# Minibinder design review: polyketide cyclase

The target is a polyketide cyclase from Planctomycetia.

Target sequence: MKYTVSILIDLPRAEMVELFDNPDNLPCWQRGLQSMQLISGKAGQPGARSRLVFQMGKRRIEMIETITKRNLPAEFDGTYEAAGVFNVVHNRFIAVSASQTRWESDVEFRFSGLFMRFIGLVMKSAFPKQSLQYMQDFKAFAEQGVDVRSL

Starting binder: QSLIKAVKLLFKLAKAVEKEEEEEDEEIKDEIKELFEKLVDEFEKLGMKKGVTFLLFFFRFSFI

A model of the two together, with the target as the first chain:
């Protein structure tokens, strides 16, 4: 399953990308993020693999991030995986003006097995909404300093 | 039948999310959270670990 989502951020591209690329900012706009631990490779560079842990109510989920491309300020790509789910994300940052950046994200989900594919099909319309949610959380953080941990 | 209950909950959750996209109602947001928790509970009862992982992976960015 593939889709593209985008959002406009009222910041120059260099400033927006500096905030995006700073791992200390991740808990401010990625809801529930508890830890990010480098497993292998060099932090922030292609081939780097990190274990991410999210708290969601009384439950936790662990996933592995692999950075697959770093060409900032223009693009940044990664993959995210957990049992039965593989997610590919291609991020592009377009300076639409001196003060405004378009963040475009191409997203692919790959599910293993017929059951997981069935769940993905039933929930198909909800996937872009989830991607837009964290992009909107980043917009609020970048433009206004909103921290999702304080909400 | 626990599997049938889980499938019904999955369809209800999918419909509620589509509704929220169109209406942005706090009552719909509460319904989504309730349906999500019930569905995860049903998948856990059935031993469907990959299904639980999917739901958590999928909703990690949501209000939940």
């Amino acid at each position: 399953m593939k889709y593209t989502v985008s959002i406009l951020i009222d910041l120059p591209r260099a400033e927006m990308v500096e905030l995006f690329d700073n791992p200390d900012n991740l808990p401010c706009w990625q809801r529930g993020l508890q830890s990010m631990q480098l497993i292998s490779g060099k932090a922030g560079q292609p081939g780097a693999r990190s274990r991410l842990v999210f708290q969601m109510g009384k439950r936790r989920i662990e996933m592995i991030e692999t950075i697959t491309k770093r060409n900032l300020p223009a693009e940044f790509d990664g993959t995210y995986e957990a049992a039965g789910v593989f997610n590919v994300v291609h991020n592009r940052f377009i300076a639409v003006s001196a003060s405004q950046t378009r963040w475009e994200s191409d997203v692919e989900f790959r599910f293993s097995g017929l059951f997981m594919r069935f769940i993905g099909l039933v929930m198909k319309s909800a996937f872009p909404k989830q991607s837009l949610q964290y992009m909107q959380d980043f917009k609020a953080f970048a433009e206004q300093g909103v921290d999702v941990r304080s909400l | 039948q626990s599997l049938i209950k889980a499938v019904k909950l999955l369809f209800k959750l999918a419909k509620a999310v589509e509704k929220e996209e169109e209406e942005e109602d706090e009552e719909i947001k509460d319904e989504i959270k309730e349906l999500f928790e019930k569905l995860v509970d049903e998948f856990e009862k059935l031993g469907m670990k990959k299904g639980v992982t999917f739901l958590l992976f999928f909703f990690r960015f949501s209000f939940i």

All structures and binding outcomes here are computed predictions, and none has been checked by experiment.

## 1. Glu20→Gln, Glu21→Ile, Phe61→Asn

Together, Glu20→Gln, Glu21→Ile and Phe61→Asn seem to leave predicted affinity intact. In binder helix 1, Gln20 gives up the salt bridge to target Lys129, while Ile21 packs against that lysine. In the C-terminal tail, Asn61 loses target Gln30, keeps Tyr134 and hydrogen-bonds to the Arg31 backbone. The gains may offset the losses, and the starting design remains the running best.

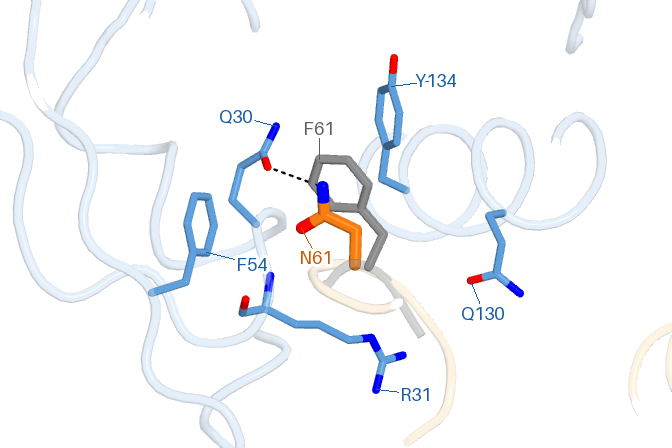
Phe61→Asn near target Gln30, Arg31 and Tyr134, with the old side chain gray, the new one orange and target residues blue. Throughout, dashed lines are the polar contacts of just the one model drawn; only those that persist from model to model count as bonds in the text.

## 2. Glu37→Asp

The sequence containing Glu37→Asp is predicted to bind with unchanged tightness. The shorter acid on helix 2 still forms a salt bridge with target Arg59, so either length appears to serve. The mutation is not kept.

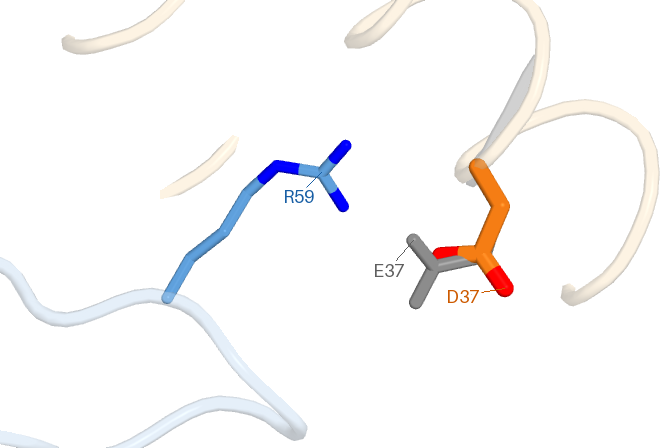
Glu37→Asp beside target Arg59.

## 3. Glu18→Leu, Glu20→Gln, Phe57→Leu

Should Glu18→Leu, Glu20→Gln and Phe57→Leu be adopted, the target is expected to be held about equally tightly. Leu18 trades a hydrogen bond to target Ser125 for packing on Ser125 and Ala126, and Gln20 again lets go of Lys129. On helix 3, Phe57 fills a broad site on the target's strands, where the smaller leucine reaches only Ile61, Met63 and Val85. New contacts elsewhere, including a salt bridge from binder Asp41 to target Lys58, may compensate. The running best stands.

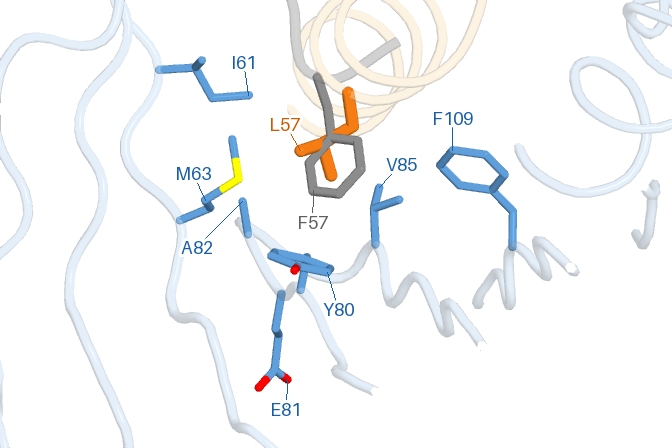
Phe57→Leu among target Ile61, Met63, Tyr80 and Val85.

## 4. Leu56→Lys, Phe57→Trp, Phe58→Met

Assuming the binder acquires Leu56→Lys, Phe57→Trp and Phe58→Met, the modelled complex is more stable. Lys56 preserves leucine's packing on target Met56, Arg59 and Ile61 and adds a hydrogen bond to the backbone of target Arg60. Lysine plausibly suits this strand because it carries a donor on a long hydrocarbon stem.

Trp57 covers the same site as phenylalanine and gains a backbone hydrogen bond to target Gln130. Met58 touches less than its predecessor, retaining target Ala126 and Phe127, while binder Phe36 now packs on target Met56 and Arg59. No single mutation can be credited, and all three enter the running best.

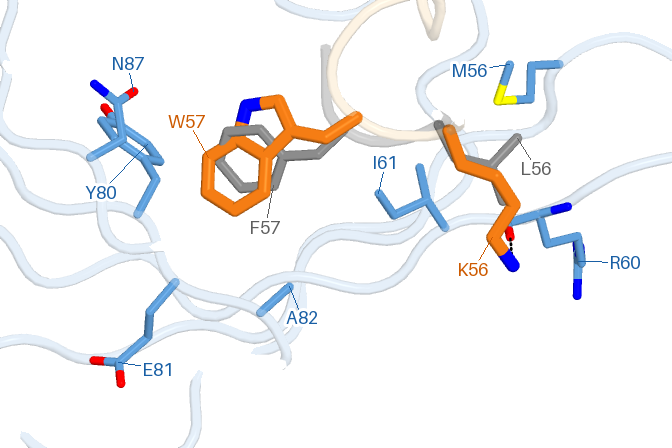
Phe57→Trp and Leu56→Lys with target Met56, Arg60, Ile61 and Tyr80.

## 5. Ala14→Gly, Phe43→Asn, Lys56→Glu

Computationally, the binder carrying Ala14→Gly, Phe43→Asn and Lys56→Glu binds very unfavorably compared with the running best. It has no reliable placement on the target, so only the old contacts offer clues. Ala14 rests on target Val122, and glycine removes that methyl group while tending to loosen helices. Asn43 replaces a ring that covers target Phe115 and Ile119, and Glu56 cannot donate lysine's hydrogen bond. Any of these could be responsible, and all are dropped.

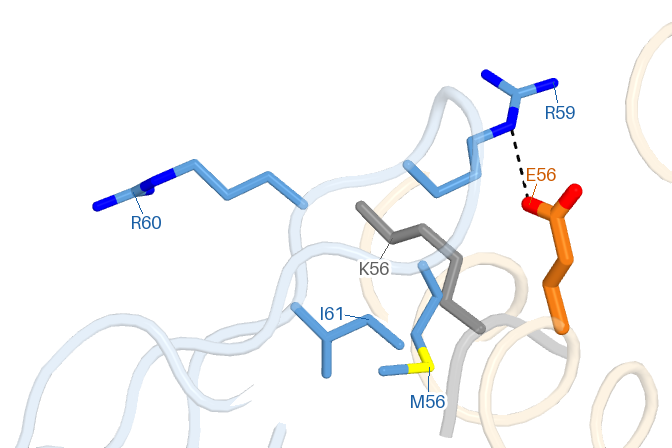
Lys56→Glu with target Met56, Arg59, Arg60 and Ile61.

## 6. Arg60→Leu

The Arg60→Leu variant is predicted to bind less avidly than the running best. Just past helix 3, the arginine lies against target Phe54, Ile61 and Met63. Leucine keeps the first two but exchanges Met63 for Met56, and binder Lys56 stops packing on target Arg60. Arginine's reach may fit this spot better, so it stays.

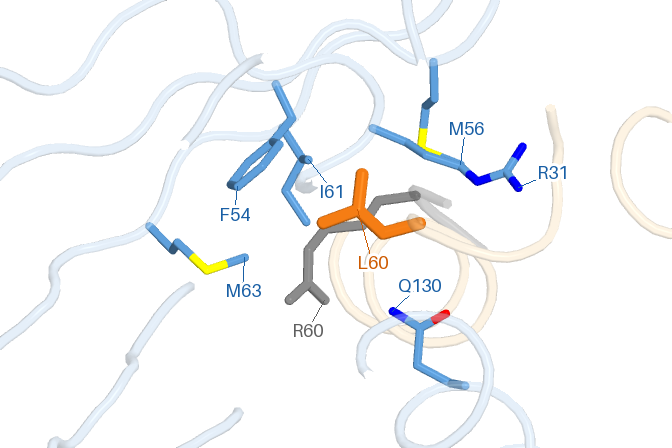
Arg60→Leu near target Phe54, Met56, Ile61 and Met63.

## 7. Phe36→Glu

Phe36→Glu seems to diminish predicted affinity sharply, leaving no dependable model of the complex. The helix 2 ring packs on target Met56 and Arg59. An acid might appear a natural partner for that arginine, but the position probably needs nonpolar bulk, either for the interface or for the binder's own fold. Phe36 stays.

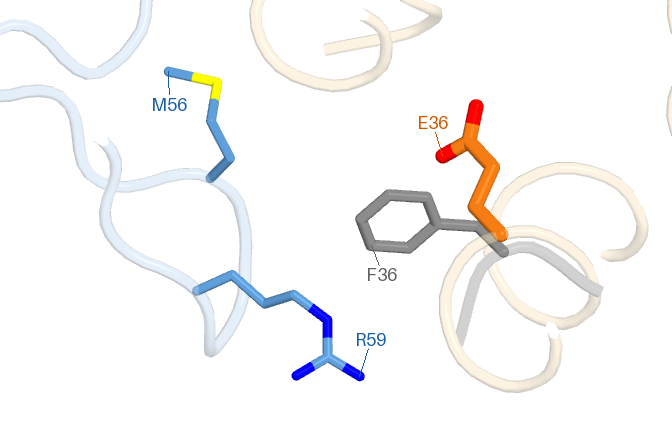
Phe36→Glu beside target Met56 and Arg59.

## 8. Ile64→Asp

The sequence containing Ile64→Asp is predicted to bind more loosely. The binder's last residue swaps packing on target Arg31 for a salt bridge with it, and binder Ser62 gains a hydrogen bond to target Gln130. However, binder Trp57 loses its bond to Gln130, and binder Arg60 leaves target Phe54. A probably exposed ion pair may not repay these shifts, and the mutation is dropped.

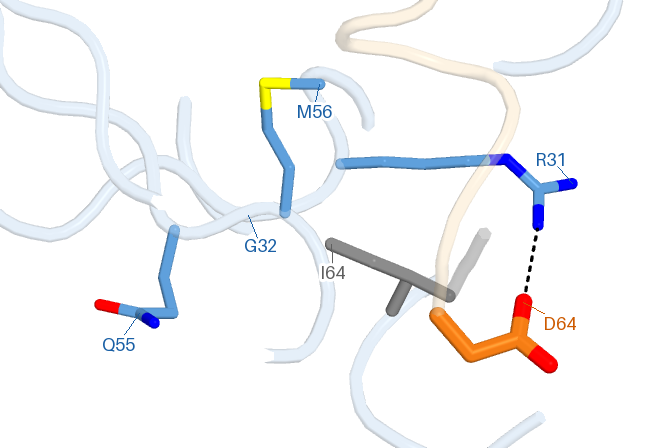
Ile64→Asp near target Arg31, Gln55 and Met56.

## 9. Arg60→Tyr

Should Arg60→Tyr be adopted, the target is expected to be held far more weakly. Like leucine, tyrosine touches target Phe54, Met56 and Ile61 but misses Met63, and binder Lys56 again stops packing on target Arg60. This time binder Phe61 also comes away from target Gln30 and Arg31. The rigid ring may displace the tail, which would account for the larger penalty. Arginine is retained.

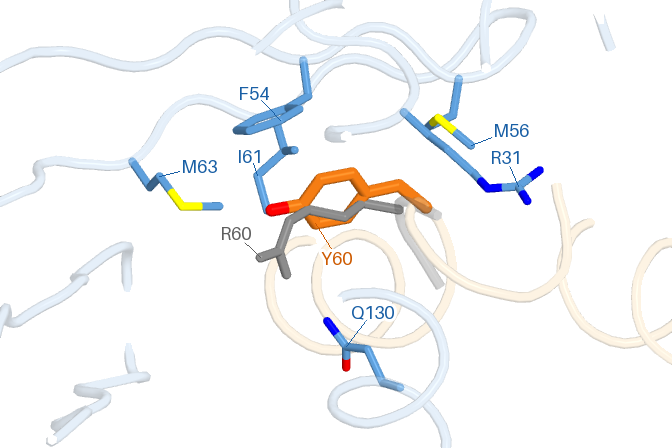
Arg60→Tyr near target Arg31, Phe54, Met56 and Ile61.

## 10. Leu10→Tyr

Assuming the binder acquires Leu10→Tyr, the modelled complex is much less stable, and its arrangement becomes uncertain. From helix 1, Leu10 nestles among Phe118, Ile119, Val122 and Met123 on a target helix. This nonpolar patch probably has neither room for the ring nor a partner for its hydroxyl. Leu10 stays.

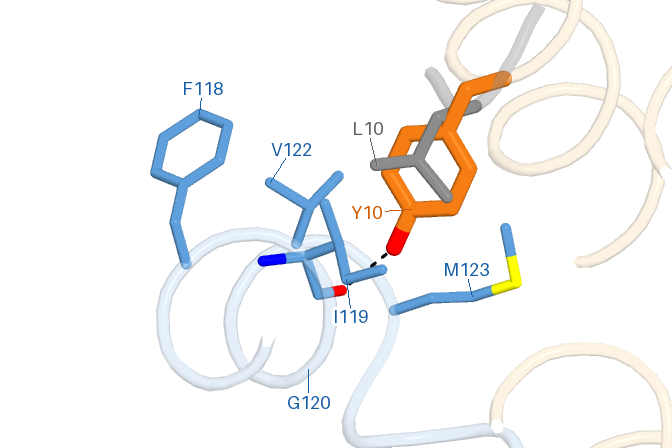
Leu10→Tyr against target Phe118, Ile119, Val122 and Met123.

## 11. Glu37→Asp, Phe43→Val, Phe61→Val

Computationally, the binder carrying Glu37→Asp, Phe43→Val and Phe61→Val binds far less favorably than the running best. Asp37 keeps the salt bridge to target Arg59 but loses the one Glu37 now makes to Lys58. Val43 holds target Phe115 but no longer reaches Ile119, and Val61 slips off target Gln30, Arg31 and Phe54. Since Asp37 alone was neutral in the starting design, the lost rings are the likelier cause, though neither is isolated. Nothing is carried forward.

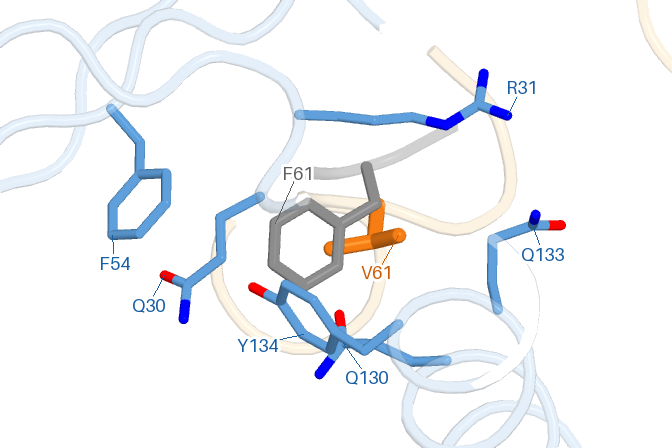
Phe61→Val among target Gln30, Arg31, Phe54 and Tyr134.

## 12. Leu10→Ala, Glu18→Gly, Phe36→Leu

The variant with Leu10→Ala, Glu18→Gly and Phe36→Leu is expected to bind much less avidly than the running best, and it finds no trustworthy binding mode. Alanine would underfill the patch around target Ile119 and Met123, and Leu36 offers target Met56 and Arg59 less surface. Glu18 only grazes target Ser125, but glycine could weaken helix 1. The causes cannot be separated, and the mutant is set aside.

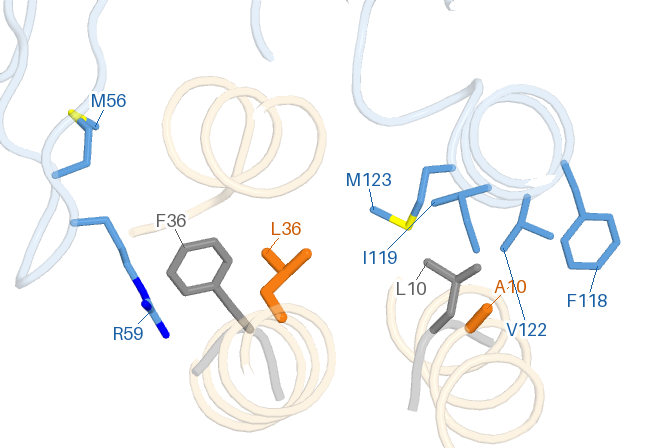
Leu10→Ala and Phe36→Leu with target Met56, Arg59, Ile119 and Met123.

## 13. Glu21→Gln

Glu21→Gln seems to leave predicted affinity as it is. Glutamate only brushes target Ser125 and Lys129, whereas glutamine hydrogen-bonds to the Ser125 backbone and packs on Lys129. Such contacts at the rim probably compete with water and earn little. The running best is unchanged.

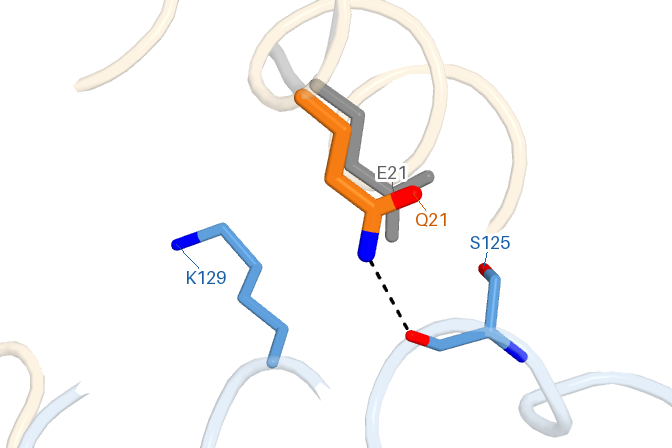
Glu21→Gln beside target Ser125 and Lys129.

## 14. Trp57→Phe

The sequence containing Trp57→Phe is predicted to bind about as tightly as the running best. Phenylalanine loses target Glu81, Ala82 and the Gln130 hydrogen bond, but keeps Ile61, Met63, Tyr80, Val85, Asn87 and Phe109. Either ring appears sufficient, which suggests that the gain in mutant 4 owes more to positions 56 or 58. Trp57 remains.

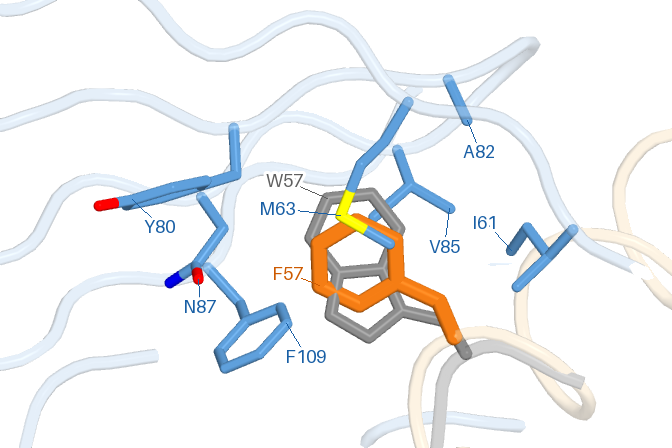
Trp57→Phe among target Ile61, Met63, Tyr80, Val85 and Phe109.

## 15. Lys50→Glu, Gly51→Pro, Met58→Leu

Should Lys50→Glu, Gly51→Pro and Met58→Leu be adopted, the target is expected to be held more tightly. Near the start of helix 3, Glu50 keeps target Gly84 and Met116 and adds packing on Ala83 and a hydrogen bond to Ser112. Where glycine scarcely meets the target, Pro51 packs on Phe115, Met116 and Ile119. Acids and proline both suit the first turn of a helix, so they may also steady the binder.

Leu58 adds target Met123 to its contacts with Ala126 and Phe127, and binder Leu3 and Val7 reach target Phe115 and Phe118, respectively. The three mutations join the running best, with their separate contributions unknown.

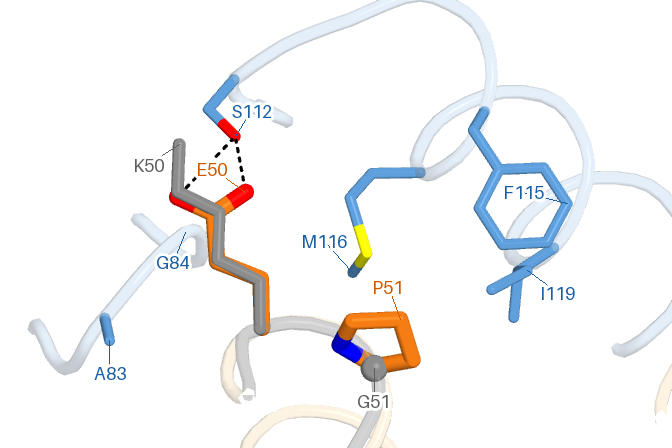
Lys50→Glu and Gly51→Pro with target Ala83, Ser112, Phe115, Met116 and Ile119.

## 16. Phe54→Leu

Assuming the binder acquires Phe54→Leu, the modelled complex is more stable. This helix 3 residue sits between the target's strands and helix, and leucine keeps Val85, Phe111, Met116, Ile119 and Phe127, losing only Gly120. Binder Lys56 regains its packing on target Arg60, and binder Arg60 returns to target Ile61, although Trp57 loses its bond to target Gln130. The smaller side chain may relieve crowding and let the helix settle. Leu54 enters the running best.

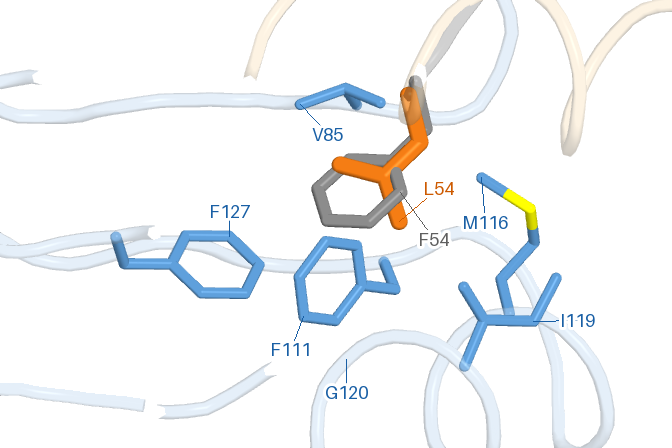
Phe54→Leu among target Val85, Phe111, Met116, Ile119 and Phe127.

## 17. Glu20→Gln, Phe36→Tyr, Arg60→Leu

Computationally, the binder carrying Glu20→Gln, Phe36→Tyr and Arg60→Leu binds comparably to the running best. Gln20 forfeits the salt bridge to target Lys129, and Tyr36 keeps target Arg59 but not Met56. Leu60 loses target Met63 and a hydrogen bond to Gln130, while binder Trp57 recovers its own bond to Gln130. The contacts do not clearly explain why Leu60 is tolerated here after its cost in mutant 6, but that cost appears to depend on context. None of the three is kept.

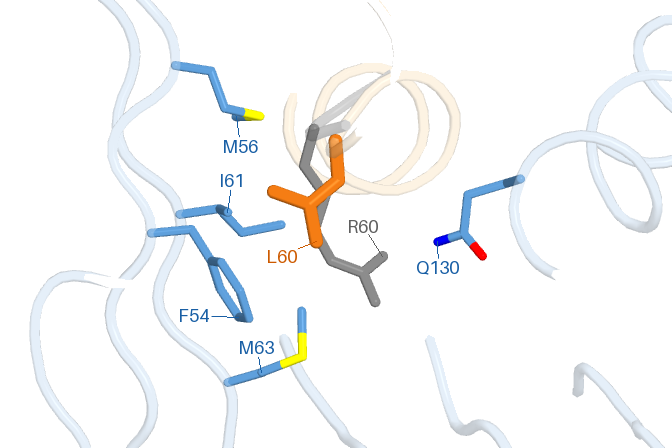
Arg60→Leu near target Phe54, Ile61, Met63 and Gln130.

## 18. Ile64→Asn

The Ile64→Asn variant is predicted to bind about as well as the running best. Asparagine leaves target Arg31 and hydrogen-bonds to the Gln55 backbone, while binder Phe63 loses target Met56. The terminus can evidently be polar, so the earlier penalty for aspartate may reflect its charge or the different background. Ile64 stays.

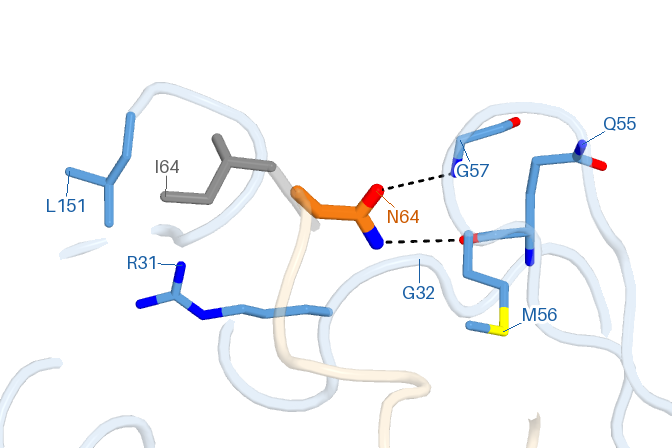
Ile64→Asn near target Arg31, Gln55 and Met56.

## 19. Phe11→Tyr, Val17→Leu, Leu58→Arg

Together, Phe11→Tyr, Val17→Leu and Leu58→Arg seem to diminish predicted affinity greatly. On helix 1, Tyr11 keeps target Phe118 but loses Val122, and Leu17 only skims Ala126, where valine packs well. Arg58 gains hydrogen bonds to target Ala126 and Gln130, yet brings a charge against nonpolar Met123 and Phe127. Binder Lys56 also stops packing on target Arg59 and Arg60. Buried charge and a poorer helix 1 fit are both plausible causes, and the mutant is dropped.

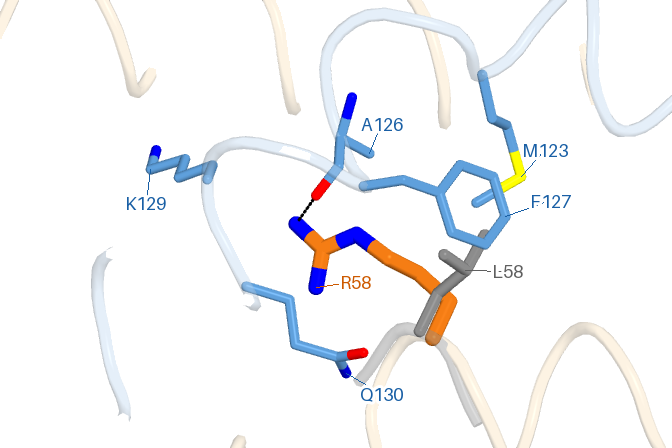
Leu58→Arg among target Met123, Ala126, Phe127 and Gln130.

## The best design and what the target wants

Mutant 16 is the best overall. It differs from the start by Lys50→Glu, Gly51→Pro, Phe54→Leu, Leu56→Lys, Phe57→Trp and Phe58→Leu, all in helix 3, and is predicted with a confident interface and far better binding.

Final binder: QSLIKAVKLLFKLAKAVEKEEEEEDEEIKDEIKELFEKLVDEFEKLGMKEPVTLLKWLFRFSFI

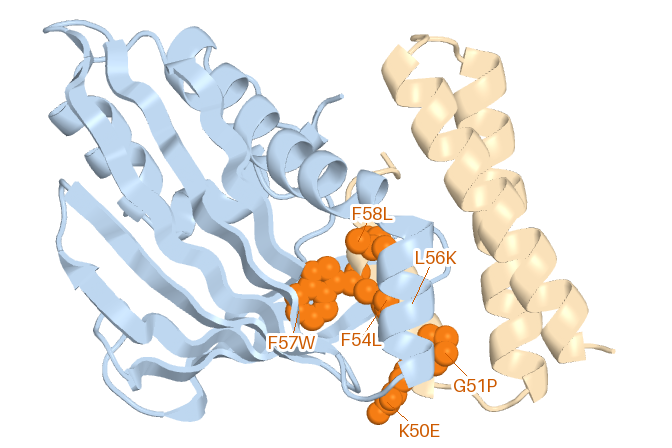
The final complex, with the target pale blue, the binder pale orange and side chains that differ from the start as orange spheres.

The predictions favor closely fitted nonpolar side chains along the target surface from Phe115 to Phe127. The binder supplies Leu10, Phe43, Pro51, Leu54 and Leu58, with Leu54 preferred to a larger ring. Against the target's strands, they favor Lys56 bonding to the backbone, tryptophan or phenylalanine at binder position 57, and a ring at 36. Arginine is the safest choice at binder position 60, beside Phe61. Binder Glu37, Asp41 and Glu44 pair with target Arg59, and Glu50 bonds to target Ser112. Binder positions 20 and 21 are forgiving, and extra polar contacts at the rim bring no clear predicted gain.

The clearest things to avoid in the binder are tyrosine at 10 or 60, glutamate at 36 and, less severely, aspartate at 64. On evidence from combined mutations only, the predictions also disfavor glycine in helix 1, smaller side chains at 10 or 43, valine at 61 and arginine at 58.